Walking through a computed minibinder for the Weissella ComF family protein, one mutant at a time

The target is a ComF family protein from Weissella, and the sequence shown may be a single domain of it.

Target sequence: MKCEACQNDFFKNWDLTTFIFNQIKYDSVICFECQEQFIKIGPNYCFGCGKYQTMSDMCIDCMSWMRKGQTLLQNRALYRYSQMMKWFFREYKFKGGYHLRTIFLGELETLIEAERMIVIIPIAANKLKQRGFNQTKGLLQDQTHGSNLLRCKQSFQTTQSQKSREQRIHTPQWFELNVDRSEVKGQMITLIDDIYTTGRTLYHAADCLYVAGAKNVNSITLVR

Starting binder sequence: SKMERVKRMLRRLVKVFGKEEIKEFLKNPEKMKGPLSKFFKVISKHEKVSLKKLWKERRKILKE

Backbone model:
Amino acid sequence: MKCEACQNDFFKNWDLTTFIFNQIKYDSVICFECQEQFIKIGPNYCFGCGKYQTMSDMCIDCMSWMRKGQTLLQNRALYRYSQMMKWFFREYKFKGGYHLRTIFLGELETLIEAERMIVIIPIAANKLKQRGFNQTKGLLQDQTHGSNLLRCKQSFQTTQSQKSREQRIHTPQWFELNVDRSEVKGQMITLIDDIYTTGRTLYHAADCLYVAGAKNVNSITLVR
Amino acid sequence: SKMERVKRMLRRLVKVFGKEEIKEFLKNPEKMKGPLSKFFKVISKHEKVSLKKLWKERRKILKE
Repeated sequence: MKCEACQNDFFKNWDLTTFIFNQIKYDSVICFECQEQFIKIGPNYCFGCGKYQTMSDMCIDCMSWMRKGQTLLQNRALYRYSQMMKWFFREYKFKGGYHLRTIFLGELETLIEAERMIVIIPIAANKLKQRGFNQTKGLLQDQTHGSNLLRCKQSFQTTQSQKSREQRIHTPQWFELNVDRSEVKGQMITLIDDIYTTGRTLYHAADCLYVAGAKNVNSITLVR
Repeated sequence: SKMERVKRMLRRLVKVFGKEEIKEFLKNPEKMKGPLSKFFKVISKHEKVSLKKLWKERRKILKE
């Protein structure tokens, strides 16, 4: 077998590894050495966004979200944005490497709390056409997981006929409900996305759900 | 240490909210509703925090 990251030969000895460690393993498309280049976020992270920290506390950016009136997301993330993760996203999201999703299958699910409704951040229709799949949904072992509560607004799928002046004066809200408000009211919701960068996507989604009457919204991402 | 994390977070809160807003909250936290009340609710899930102790030590922490 050739490692898709480093191109070196490696052995898939599933029968021996499964027997010895008594573990559930997915098909590996990269060697062990490349797998180890992904950097997990340790026990010290920001309480608001989940980013790596030398101490567990709250970062300035998350305090700024709260000052702006946002209810803190309390995002949890699994991995830091390493060079290996940059390679993964390039191949997975932009080069049609859907099979690479097996590297992370089941990991996001370890952060899902019972008794919470799961909402996967939707992909815009034009990006779905270009990419062929929802990149966040692809990371889930059970792709039927999650409710279709949100969709992207048409205004964020706009052609150049949408004037920049018009966009500047309109609300920046990216999402709208895909269901009646009664399905959201009072719910405890976990949003799932692939990466937390600034939090804008997740806060827009959370705001949409809070306006609809959600009781609590938190989030989970593969990367922060 | 737990106190060091709280002090670090308070210094960051001063950068975001300003010293006077922090002092007003710590003086009478039960009467204040808003982002700072929500912030300390989140922190209490992770750390044991005494708001009364923070008020008593505010001069050192806020550099008054």

Every structure and every binding outcome described here is a model's prediction rather than a measurement, so experiments might show something different.

The first mutant carried R8Y, with the starting design as the baseline. R8 sat on the binder's helix 1, where it lay against the target's loop residue D57 and formed a salt bridge with it. The binder carrying R8Y was predicted to underperform the baseline in binding the target. The model could not place Y8 reliably, so no new contact can be read from it. A likely reason is charge: tyrosine has no positive charge to pair with the acidic D57. The baseline kept R8.

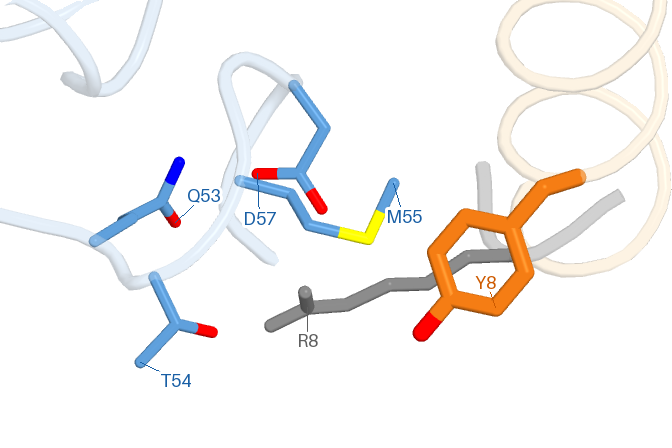
Close-up of R8Y, with the old side chain in gray, the new one in orange, and the target's Q53, T54, M55 and D57 in blue. Dashes in these pictures mark polar contacts in a single prediction; the text goes by what most predictions agree on, which may be fewer bonds.

The next mutant combined P35F+H46L, two substitutions on the binder's helix 3. In the baseline, P35 rested on the target's M66, a helix residue, and H46 rested on F47, in a target loop. Entry note: the P35F+H46L mutant was predicted to bind the target less tightly than the baseline. Neither new side chain settled into a dependable position. Phenylalanine is much bulkier than proline, which may have been a problem beside M66, but with both positions changed at once the loss can't be assigned to either. The baseline stayed as it was.

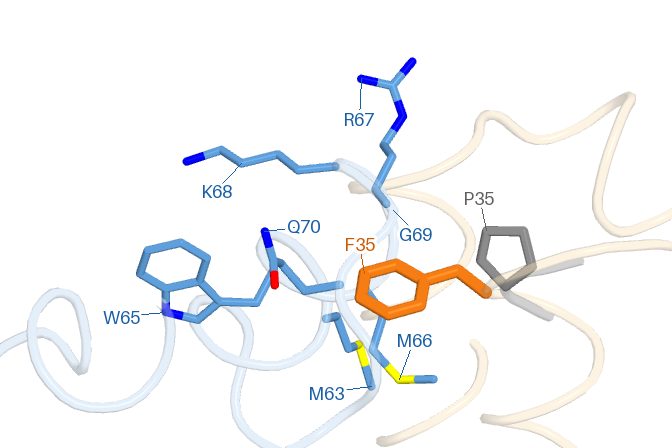
Close-up of P35F from the double mutant, laid onto the earlier design's pose, near the target's M63, W65, M66, R67, K68, G69 and Q70.

F17Y came next. F17, on the binder's helix 1, lay against the target's R67, a helix residue with a long, positively charged side chain. Once F17Y was made, binding to the target was expected to decrease relative to the baseline. The model gave no trustworthy position for Y17. Tyrosine keeps the aromatic ring and adds only a hydroxyl, so the extra polar group may have been unwelcome at this spot. F17 was retained.

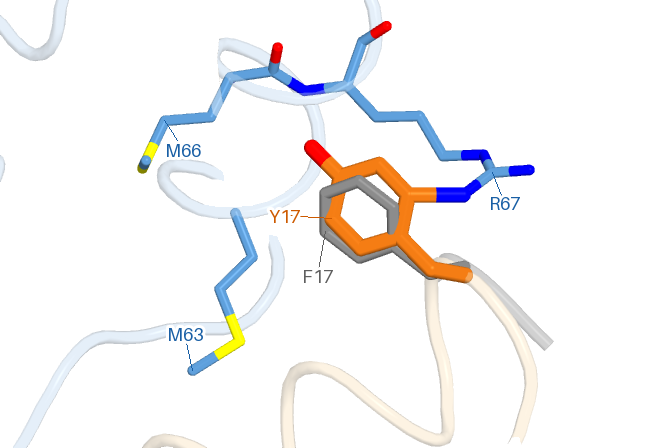
Close-up of F17Y beside the target's M63, M66 and R67.

The same position was then tested with F17I, again replacing the phenylalanine that lay against the target's R67. With F17I, the predicted affinity of the binder for the target fell. I17 could not be placed with confidence either. Isoleucine is greasy but has no ring, so the loss may reflect the missing flat aromatic surface against R67. Taken with F17Y, this suggests that neither a ring with a hydroxyl nor a greasy side chain without a ring replaced phenylalanine well. The baseline again kept F17.

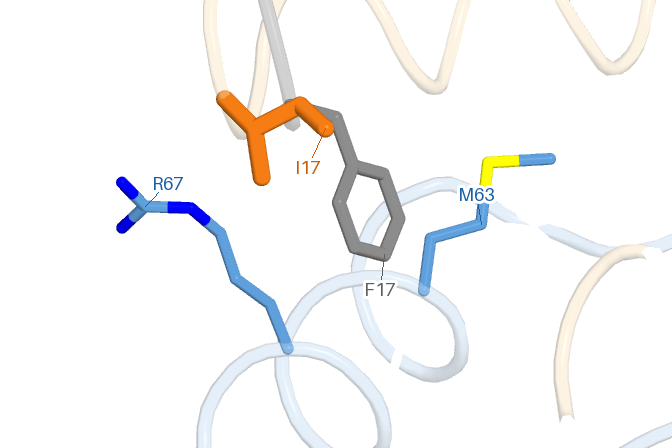
Close-up of F17I beside the target's M63 and R67.

E4Q changed a residue near the start of the binder's helix 1. E4 rested on the target's M55, an uncharged loop residue. What E4Q did, basically, was leave predicted binding about as it was. Q4 still rested on M55. The two side chains are similar in size and differ mainly in charge, and M55 has no charge to answer it, which probably explains why so little changed. The substitution was not carried forward, and E4 stayed.

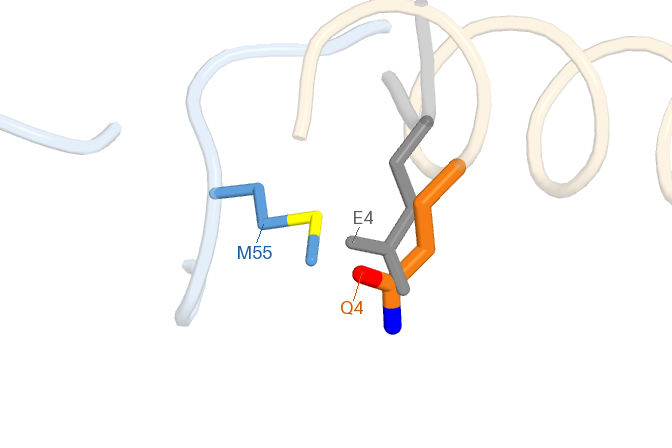
Close-up of E4Q beside the target's M55.

P35Y returned to helix 3, this time with H46 left alone. P35 touched the target's M66, as before. Annotation for P35Y: predicted to be affinity-reducing. Y35 had no well-defined place in the model. The likely trouble is size, since tyrosine is far larger than proline. The earlier P35F+H46L result points the same way, although H46L could have contributed there. P35 remained in the baseline.

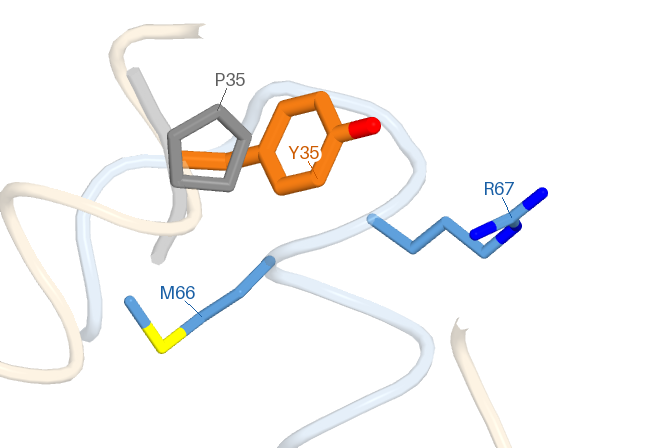
Close-up of P35Y beside the target's M66 and R67.

The following mutant carried M9F+I43L. M9, on helix 1, lay against the target's D57 and M63, while I43, on helix 3, lay against F47. The binder carrying M9F+I43L was predicted to underperform the baseline in binding the target. Neither replacement was placed reliably. I43L is a mild change, one greasy side chain for another of the same size, whereas M9F swaps a flexible chain for a rigid ring. That makes M9F the more obvious suspect, but this mutant alone can't settle it. Both original residues stayed.

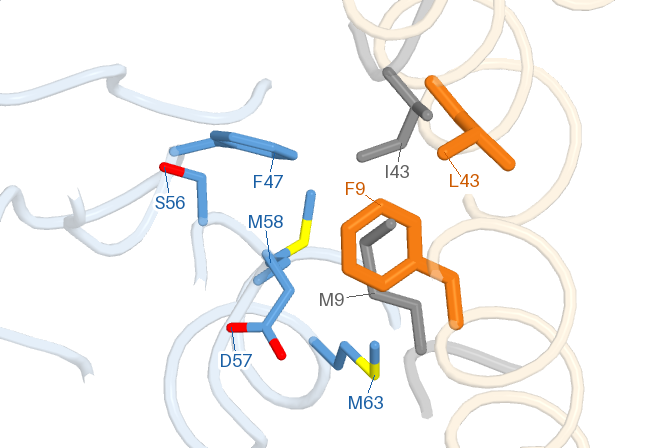
Close-up of M9F+I43L beside the target's F47, S56, D57, M58 and M63.

K15E+R58Q altered two residues that did little at the interface. K15, on helix 1, only grazed the target's I60, and R58, on helix 4, had no lasting contact with the target. Entry note: the K15E+R58Q mutant was predicted to bind the target far more tightly than the baseline. E15 still only grazed I60, and Q58 still touched nothing consistently. Elsewhere the binder's M9 gained the target's M58 and V42 gained M66, while L13 lost M63, P35 lost M66 and V42 lost L72. These mixed shifts don't explain so large a gain. Both substitutions removed positive charge from the binder, which may have mattered, but neither was tried alone. Both were carried forward into a new baseline.

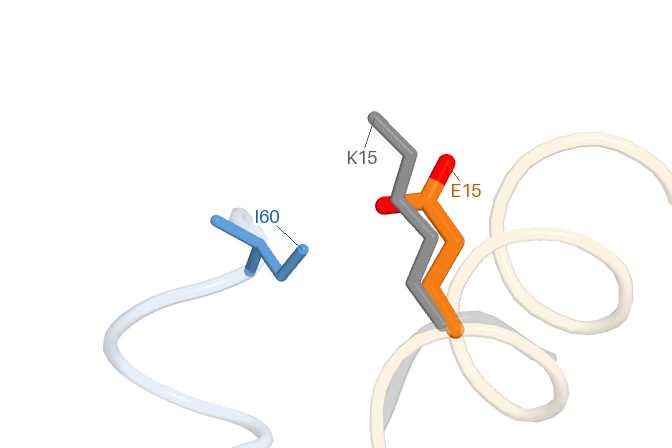
Close-up of K15E, from the K15E+R58Q mutant, beside the target's I60.

E15D then shortened the new acidic residue on helix 1, which grazed the target's I60. Once E15D was made, binding to the target was expected to stay roughly level with the baseline. D15 no longer made any steady contact with the target. Aspartate carries the same negative charge on a shorter side chain, so the light touch on I60 was probably worth little. E15 was kept.

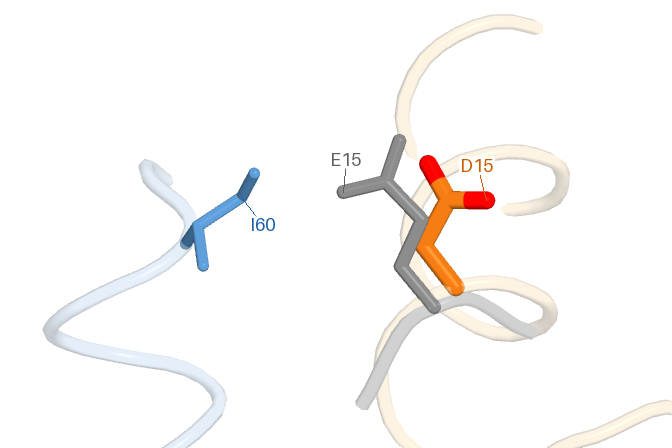
Close-up of E15D beside the target's I60.

R12N came next, in the middle of the binder's helix 1. R12 was well occupied: it formed a salt bridge with the target's D57, its side chain hydrogen-bonded to the backbone of M58, and it lay against M63. With R12N, the predicted affinity of the binder for the target rose by a large margin. N12 rested on I60 and M63, and the binder's R5 now reached D57. The gain is surprising, given the charged contact that was lost. One possible reason is that the smaller, uncharged asparagine fit more easily beside I60 and M63. R12N joined K15E and R58Q in the baseline.

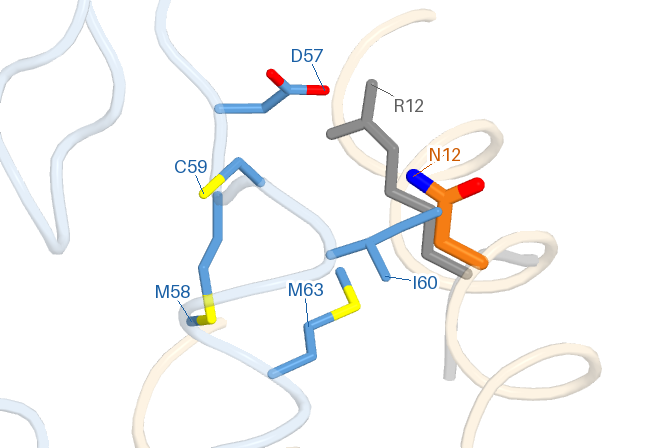
Close-up of R12N beside the target's D57, M58, C59, I60 and M63.

N12M tested a greasy side chain at that position, where N12 lay against the target's I60 and M63. What N12M did, basically, was reduce predicted binding severely. M12 kept both contacts, and the binder's E15 and V16 even gained contact with I60. The contacts therefore don't explain the drop, and they show that more touching need not mean better predicted binding. Methionine is longer than asparagine and lacks its polar group, and either difference may have counted. N12 stayed.

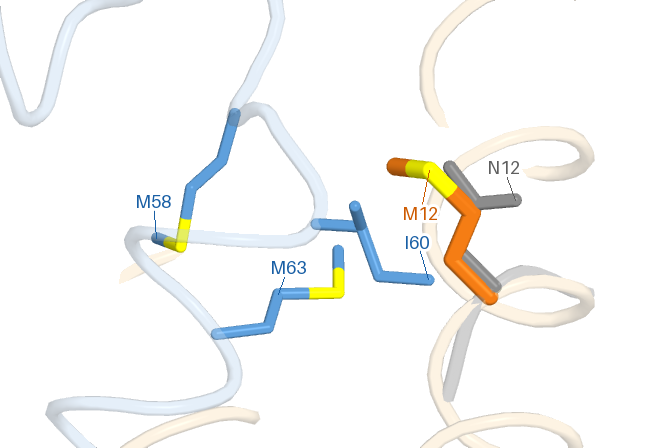
Close-up of N12M beside the target's M58, I60 and M63.

P35D put an acidic residue on helix 3. In the current baseline, P35 lay against the target's R67. Annotation for P35D: predicted to be strongly affinity-reducing. D35 had no dependable position in the model. On charge alone, an aspartate near R67 might have seemed attractive, so the contacts leave this result unexplained. It may be that a charged group was simply poorly suited to a spot where the nonpolar proline had served. P35 was kept.

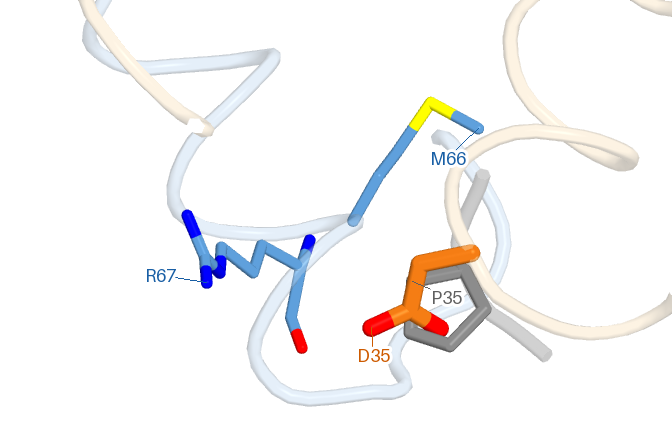
Close-up of P35D beside the target's M66 and R67.

L13A trimmed a side chain on helix 1. L13 only brushed the target's M63. The binder carrying L13A was predicted to outperform the baseline in binding the target, and by a wide margin. A13 still only brushed M63, so the contacts offer no explanation. Alanine is much smaller than leucine, and less bulk near M63 may have relieved some crowding. L13A was carried forward, giving a baseline with K15E, R58Q, R12N and L13A.

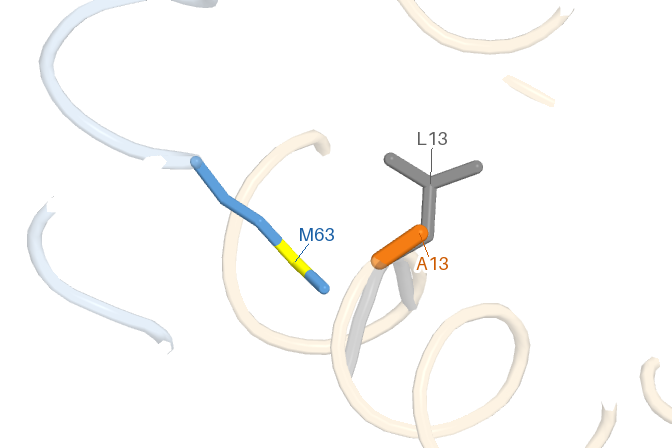
Close-up of L13A beside the target's M63.

M9F was now tried by itself. M9, on helix 1, lay against the target's F47, D57, M58 and M63. Entry note: the M9F mutant was predicted to bind the target far less tightly than the baseline. F9 kept all of those contacts, but the binder's R5 lost S56 and D57. The stiff ring may have fit this spot less well than the flexible methionine, disturbing its neighbor. The earlier M9F+I43L result agrees with this. M9 stayed.

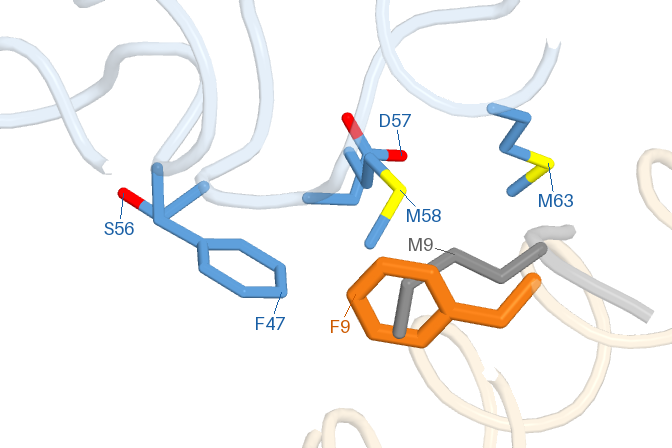
Close-up of M9F beside the target's F47, S56, D57, M58 and M63.

R8V+F39K changed one residue on each of two helices. R8, on helix 1, rested on the target's M55 and formed a salt bridge with D57. F39, on helix 3, lay against M58, M63 and M66. Once R8V+F39K was made, binding to the target was expected to decrease greatly relative to the baseline. Neither new residue was placed reliably. Valine can't pair with D57, and lysine brings a charge to a cluster of methionines, so both may have hurt, in shares that can't be separated. The baseline kept R8 and F39.

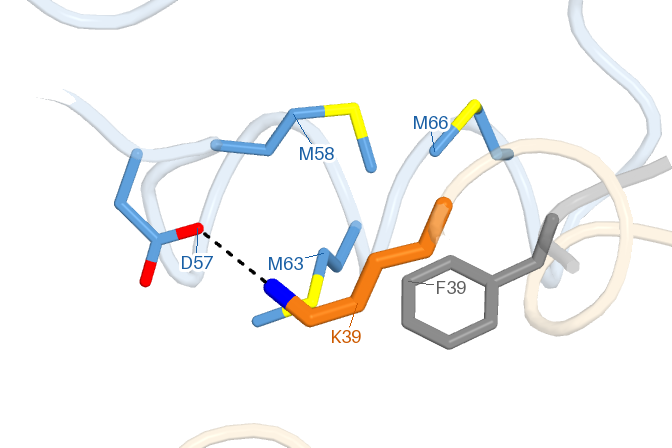
Close-up of F39K, from the R8V+F39K mutant, beside the target's D57, M58, M63 and M66.

R8K kept a positive charge at position 8, where R8 touched the target's M55 and formed its salt bridge with D57. With R8K, the predicted affinity of the binder for the target stayed about where it was. K8 also formed a salt bridge with D57 and lay against it, though it gave up M55, and the binder's R5 lost its contact with D57. The preserved charge is the likely reason the change was tolerated. R8 was retained.

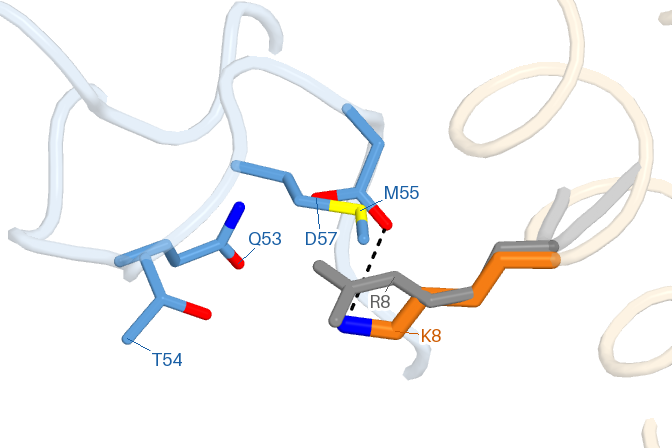
Close-up of R8K beside the target's Q53, T54, M55 and D57.

E4L placed a greasy residue where E4 only skimmed the target's M55. What E4L did, basically, was leave predicted binding about as it was. L4 skimmed M55 in the same way. Together with E4Q, this suggests that the contact was too slight for the side chain's character to matter much. E4 stayed.

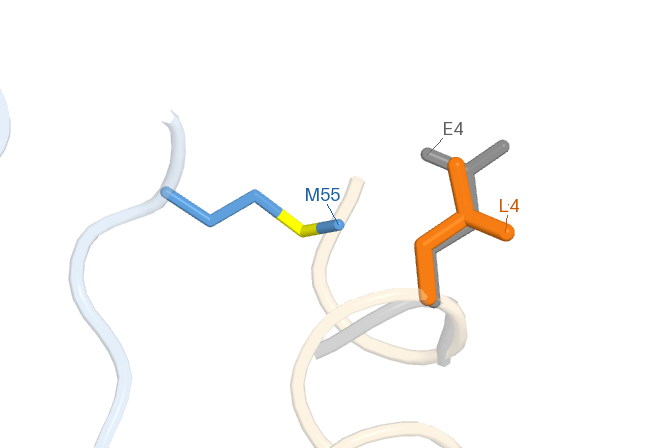
Close-up of E4L beside the target's M55.

The best design overall was therefore the starting binder with K15E, R58Q, R12N and L13A, predicted to bind far better than the original.

Final binder sequence: SKMERVKRMLRNAVEVFGKEEIKEFLKNPEKMKGPLSKFFKVISKHEKVSLKKLWKEQRKILKE

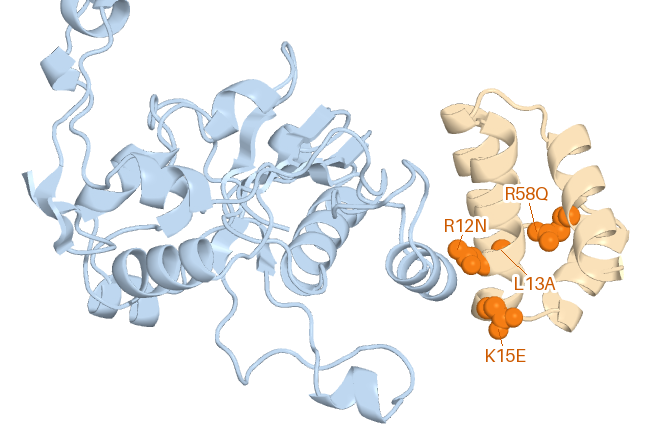
The whole final complex, with the target in pale blue, the binder in pale orange, and the side chains that differ from the start shown as orange spheres.

What this target wants, as far as the predictions go, is a binder that presents two helices to its methionine-rich surface. On helix 1, position 8 favors a positive charge facing D57: lysine served about as well as arginine, while tyrosine did worse. Position 9 favors a flexible methionine among F47, D57, M58 and M63, not a phenylalanine. Position 12 favors a small polar asparagine against I60 and M63, ahead of both arginine and methionine. Position 13 favors alanine over leucine near M63, and position 17 favors phenylalanine against R67. On helix 3, position 35 favors proline, with tyrosine and aspartate both predicted to be worse. Position 39 probably favors phenylalanine against M58, M63 and M66, though its only replacement was tested alongside R8V. Position 4 tolerates varied side chains. Trading positive charge for negative at position 15 and for a neutral residue at 58 is favored as a pair, with the credit still undivided. The predictions advise against losing the charge at position 8, adding bulk at 35, or judging a substitution by its contacts alone.